Mutating a minibinder against DNA topology modulation kinase

The target is DNA topology modulation kinase from Lactobacillaceae, possibly a single domain of it.

Target sequence: MKIRIIGPVGSGKTQLAKQLSLRYNIPVTSVDDLNWKRSPRGDVHRTPEERATLLKLVLKQNDWIIEGVQYRYGQESFTDADVIYFKDISHLRNLYYLVKRYLKNRMTRGPQQYSHLRLFIKWEHNFRVKERAEIMTLLTPYADKTIVLKK

Starting binder: DDDDEDFDKFAKQIREAGKSFDGSPASKLKVLKVLAKNVFSAIKVVHVFLKNADKKGDDDDDLDRILEKFEEVLDAIVEVFDEVFQ

Every structure and binding outcome here comes from prediction, and none has been measured.

Step 1 applies p.Glu71Ala and p.Asp75Ser to the starting binder, and the predicted binding call is a large loss. These acids on binder helix 3 form salt bridges with target Arg118 and Arg106, respectively. The variant has no reliable pose, perhaps because its short, neutral replacements give up both links at once. The starting binder remains the working design.

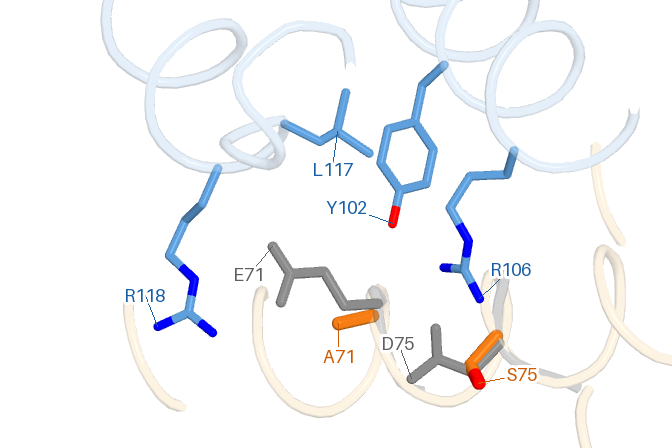
Binder p.Glu71Ala and p.Asp75Ser overlaid on the earlier pose near target Arg106 and Arg118, with old side chains gray, new ones orange and target residues blue. Throughout, dashed lines are the polar contacts of just the one model drawn; the description keeps to bonds found in a majority of the models.

Step 2, with p.Leu74His and p.Ile77Leu, gives a large drop in predicted affinity. Binder Leu74 rests against target Val99, Tyr102 and Leu103, while Ile77 only grazes target Leu103 and Met107. Polar histidine may suit that greasy patch poorly, but no dependable complex emerges to show it. Both are dropped.

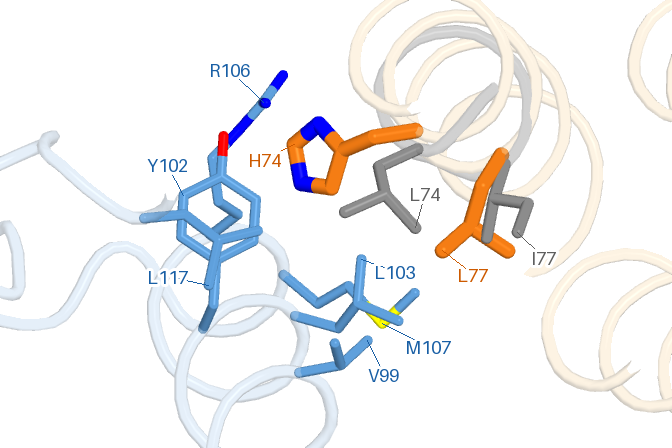
Binder p.Leu74His and p.Ile77Leu on the earlier pose, near target Val99, Tyr102, Leu103 and Met107.

Step 3 modifies the binder through p.Ile43Leu and p.Asp54Gly, and modelled affinity falls sharply. On helix 2, Ile43 meets target Tyr96 and Val99, and Asp54 hydrogen-bonds to target His125. Leucine branches differently and glycine tends to loosen helices, so either might explain the uncertain placement. Neither is kept.

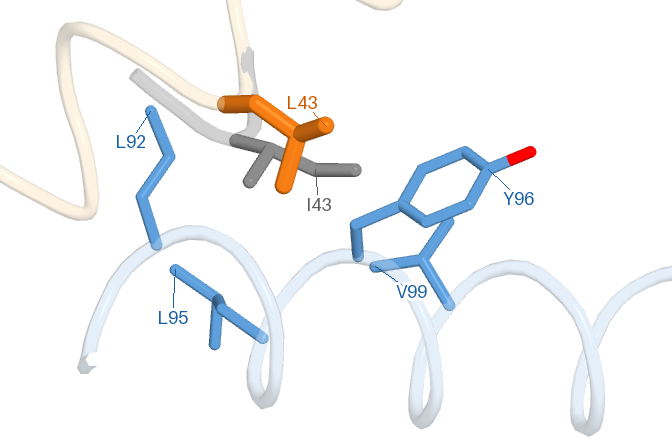
Binder p.Ile43Leu beside target Leu95, Tyr96 and Val99.

For step 4, p.His47Trp, p.Asp54Thr, p.Leu74Trp and p.Phe81Ile, the predicted call is a large loss. Binder His47 lies against target His91, Leu92 and Leu95, and Phe81 against target Met107. Tryptophans at 47 and 74 could crowd the interface, though without a trustworthy pose this is conjecture. The set is discarded.

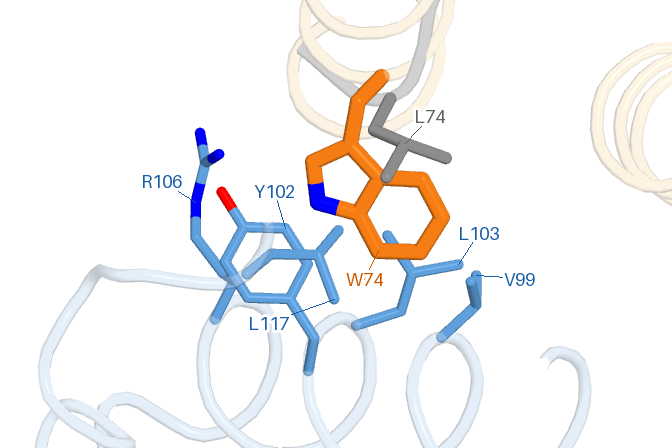
Binder p.Leu74Trp on the earlier pose, near target Val99, Tyr102 and Leu103.

Step 5 combines p.Leu50Arg, p.Leu67His, p.Glu71Leu and p.Phe81Leu, and predicted affinity is much lower. Binder Leu50 touches target His91, Leu95 and His125, while Leu67 lies along target Arg118, Ile121 and Lys122. The variant does not dock convincingly, possibly because it adds a positive charge and removes an acid opposite a basic surface. The working design stands.

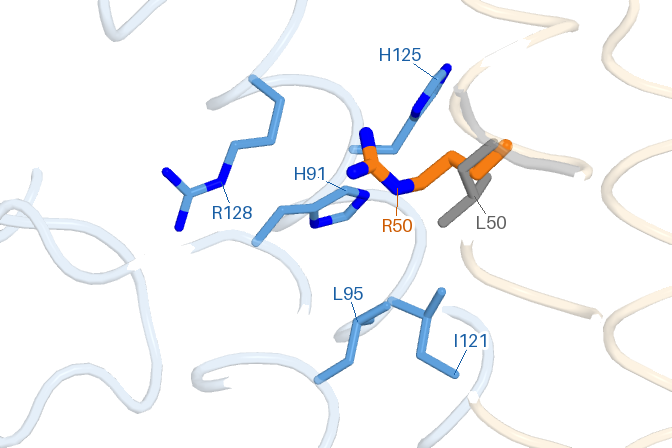
Binder p.Leu50Arg on the earlier pose, near target His91, His125 and Arg128.

In step 6 the binder takes p.Val46Glu, p.Leu50Ala, p.Asp64Val and p.Ile77Tyr, and computed affinity falls steeply. Binder Val46 has no consistent target contact, but glutamate there may put a charge near hydrophobic target Leu95. Valine at 64 also cannot maintain the salt bridge to target Lys122. The pose is unresolved and all four are dropped.

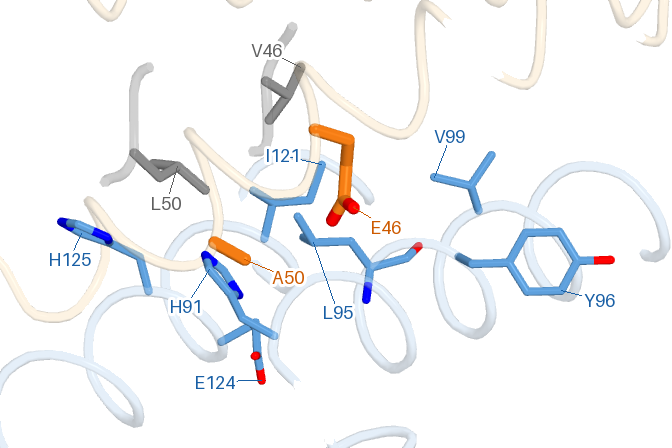
Binder p.Leu50Ala and p.Val46Glu on the earlier pose, near target His91, Leu95 and Ile121.

The predicted call for step 7, p.Glu71Trp and p.Val78Gln, is a large loss. Binder Glu71 pairs with target Arg118, and Val78 leans on target Arg106. A bulky ring and a polar amide may fit poorly against these arginines, although no reliable pose is available to check. Neither carries forward.

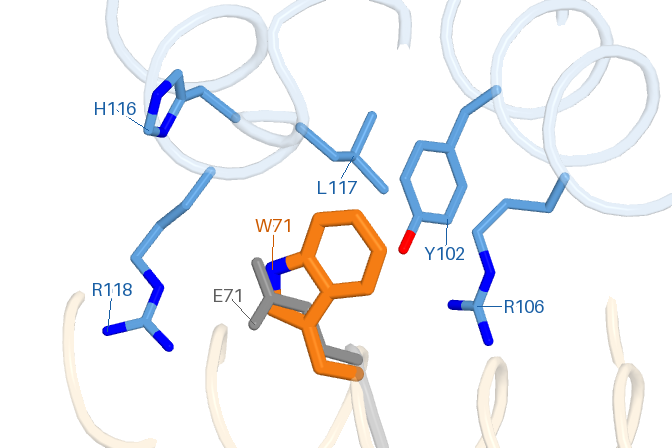
Binder p.Glu71Trp on the earlier pose, near target Tyr102, Leu117 and Arg118.

Step 8, with p.Val39Gly and p.Phe81Glu, gives far weaker predicted affinity. Binder Val39 only brushes target Val99 and Leu103, whereas Phe81 covers target Met107. Glutamate is a poor partner for methionine and glycine may weaken helix 2, either of which could explain the lack of a settled pose. Both are rejected.

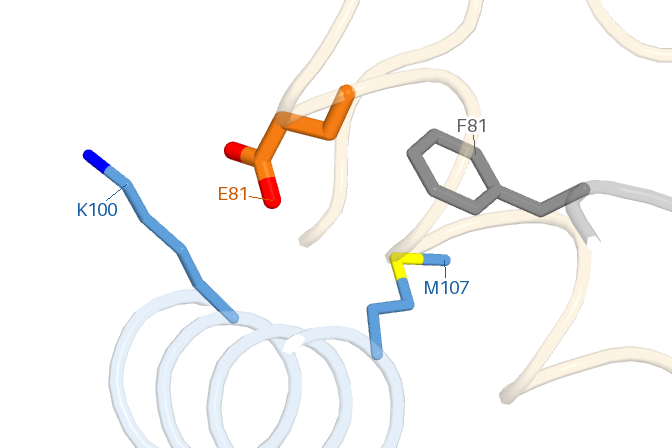
Binder p.Phe81Glu on the earlier pose, near target Lys100 and Met107.

Step 9 modifies the binder through p.Leu50Gln and p.Asp82Lys, and predicted affinity rises. Binder Gln50 gives up leucine's packing with target Leu95 and His125 but hydrogen-bonds to target His91, as binder His47 now does too. Binder Ile43 and Val46 take over from His47 against target Leu95, while Leu63 loses its packing on target Lys122. Lys82 just reaches target Arg106, where Asp82 had no steady partner. The new hydrogen bonds plausibly help, though neither mutation is tested alone. This becomes the working design.

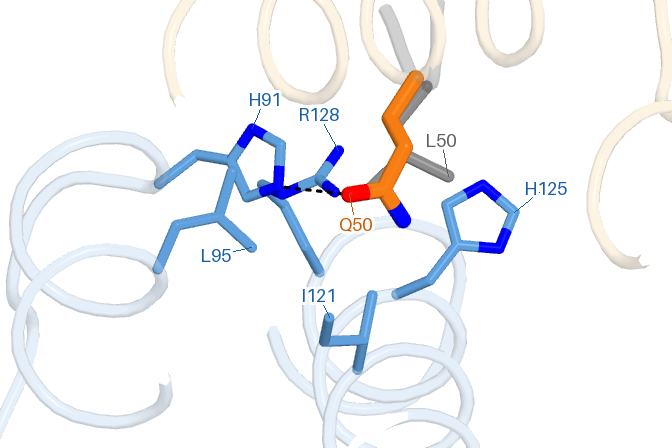
Binder p.Leu50Gln beside target His91, Leu95 and His125.

For step 10, p.Asp54Glu and p.Asp64Gly, the predicted call is essentially no change. Binder Glu54 still touches target Val129 but lacks the hydrogen bond to His125 and salt bridge to Arg128 that Asp54 makes in the working design. Gly64 forfeits the bridge to target Lys122. New packing may compensate, with binder Gln50 and Leu63 on target His125 and Glu68 on target Arg118. These polar links appear dispensable, but the pair is not adopted.

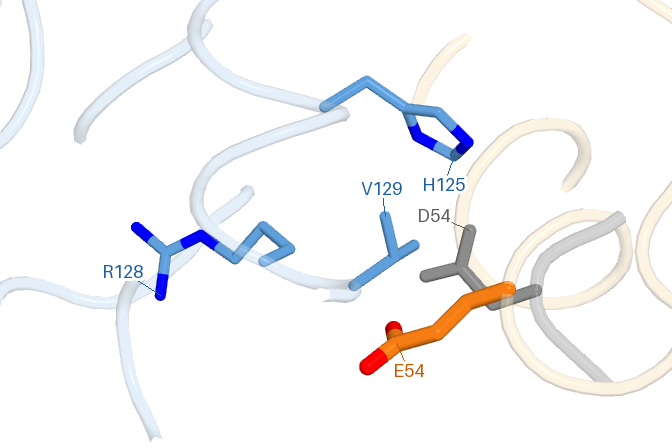
Binder p.Asp54Glu beside target His125, Arg128 and Val129.

Step 11, with p.Gln50Asn and p.Leu74Val, gives a large loss in predicted affinity. Binder Asn50 hydrogen-bonds to both target His91 and His125, and Asp58 replaces Asp54 as a partner of His125. Val74, however, loses target Val99 and Leu103, touching Tyr102 and Leu117, and binder Asp75 loses its hydrogen bond to target Tyr102. Extra bonding at the histidines apparently cannot offset poorer hydrophobic filling. Both are dropped.

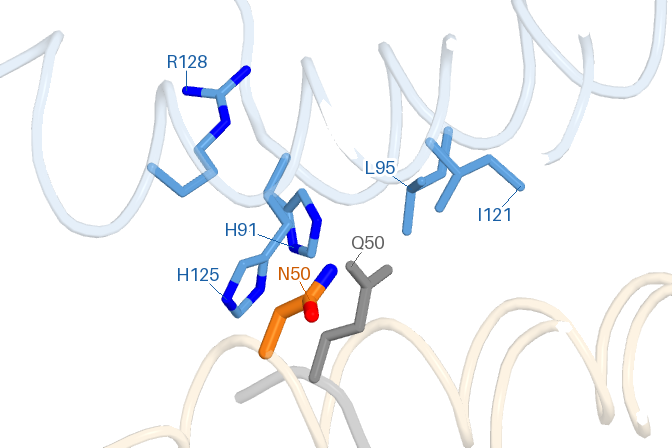
Binder p.Gln50Asn beside target His91 and His125.

In step 12 the binder takes p.Lys51His, p.Asp54Leu, p.Leu67Tyr and p.Leu74Ala, and modelled affinity falls sharply. Binder Lys51 hardly meets target His91, so the leucines seem likelier causes. Tyrosine at 67 may be too large beside target Ile121, and alanine at 74 too small to reach target Val99. No credible pose results, and the working design stands.

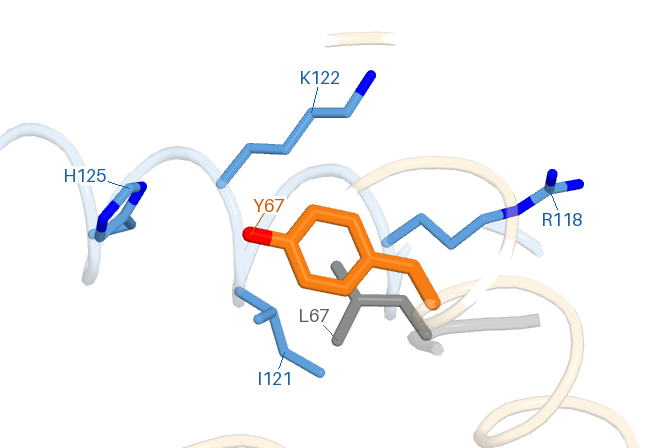
Binder p.Leu67Tyr beside target Arg118, Ile121 and Lys122.

The predicted call for step 13, p.Gln50His, p.Leu63Lys, p.Glu71Gln and p.Lys82Glu, is a large loss. Histidine may not reproduce binder Gln50's bond to target His91, and lysine at 63 puts like charge near target Lys122. The contacts of 71 with target Arg118 and 82 with target Arg106 may change too. With the placement uncertain, no single cause stands out. The set is discarded.

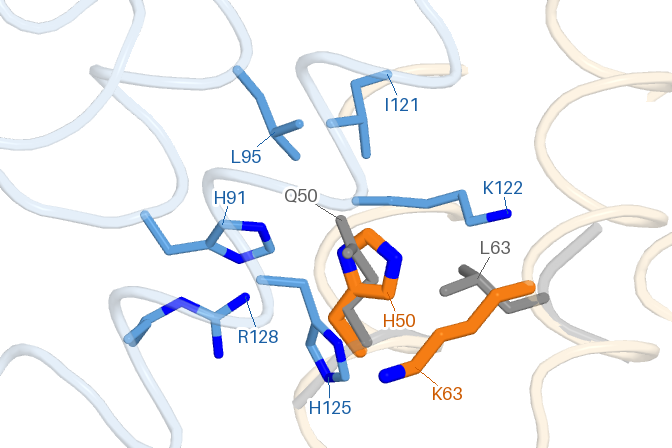
Binder p.Gln50His and p.Leu63Lys on the earlier pose, near target His91, Lys122 and His125.

Step 14 combines p.Leu67Asn, p.Glu71Asp, p.Leu74Lys and p.Phe81Tyr, and predicted affinity is far lower. Polar groups replace the binder leucines facing target Ile121 and Val99, and the acid facing target Arg118 shortens. Lost hydrophobic packing is a reasonable guess, but the model offers no firm pose. None is retained.

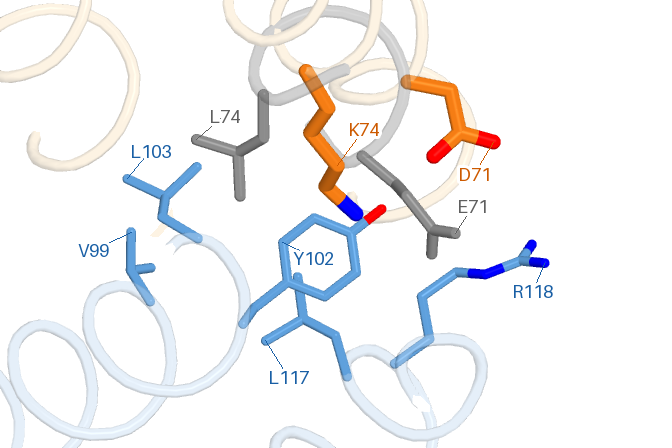
Binder p.Leu74Lys and p.Glu71Asp on the earlier pose, near target Val99, Leu103 and Arg118.

Step 15 modifies the binder through p.Phe40Met and p.His47Lys, and computed affinity falls steeply. Binder Met40 keeps phenylalanine's contact with target Tyr96. Lys47 still lies against target His91 and Leu92 but lacks the hydrogen bond to His91. Binder Val46 leaves target Leu95, while Gln50 gains target His125. The missing bond and a charge beside Leu92 may matter, though these modest shifts do not fully explain the drop. Both are rejected.

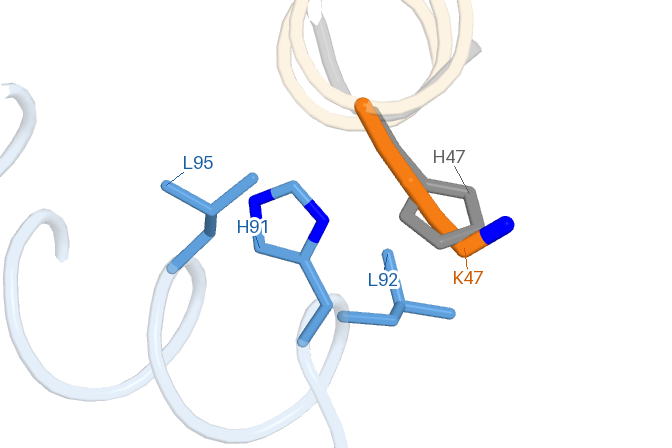
Binder p.His47Lys beside target His91, Leu92 and Leu95.

For step 16, p.Asp6Lys, p.Val46Leu, p.Asp54Ala and p.Glu71Gln, the predicted call is a gain. The longer binder Leu46 keeps target Leu95 and also reaches Ile121. Gln71 trades the salt bridge for hydrogen bonds to target Tyr102 and Arg118 and adds packing on Leu117, showing that charge is not required here. Ala54 only skims target His125 and Val129, while binder Gln50 and Leu63 now contact His125. Binder Ile43 leaves target Tyr96, and position 6 on helix 1 stays clear of the target. Positions 46 and 71 plausibly help, but neither is isolated. All four enter the working design.

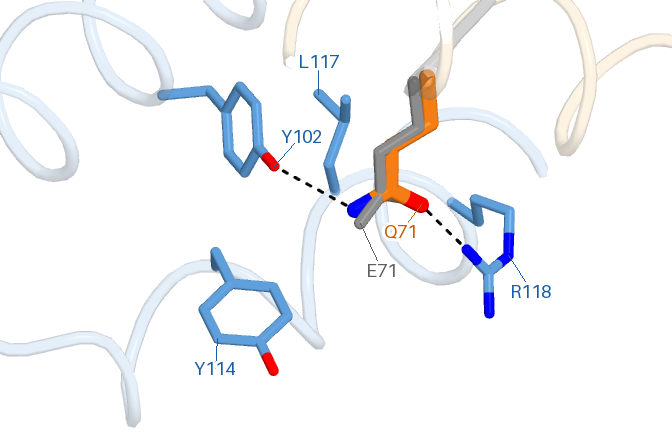
Binder p.Glu71Gln beside target Tyr102, Leu117 and Arg118.

The best design carries p.Asp6Lys, p.Val46Leu, p.Leu50Gln, p.Asp54Ala, p.Glu71Gln and p.Asp82Lys. It is predicted to bind far better than the start, with a confidently modelled interface.

Final binder: DDDDEKFDKFAKQIREAGKSFDGSPASKLKVLKVLAKNVFSAIKVLHVFQKNAAKKGDDDDDLDRILEKFQEVLDAIVEVFKEVFQ

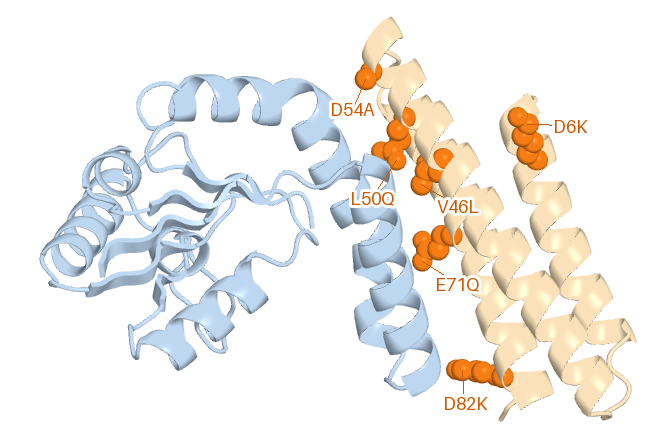
The final complex, with target pale blue, binder pale orange and side chains that differ from the start as orange spheres.

The predictions favor a hydrophobic centre on binder helices 2 and 3. Ile43, Leu46, Leu67, Phe70 and Leu74 cover target Leu95, Val99, Tyr102 and Ile121, flanked by binder Phe40 on target Tyr96 and Phe81 on target Met107. Every variant replacing Leu67, Leu74 or Phe81 fares much worse, though always with other mutations present.

Around that centre, they favor hydrogen-bonding side chains: binder His47 and Gln50 at target His91, Gln50 also at His125, and Gln71 at Tyr102 and Arg118. Target Arg106 takes a salt bridge from binder Asp75, packing from Val78 and a backbone hydrogen bond from Lys82. The acid at 54 is expendable, and the one at 64 may be too, although it still pairs with target Lys122. The predictions argue against putting charge into the hydrophobic centre, shrinking or enlarging Leu74, and placing positive side chains at 47, 50 or 63.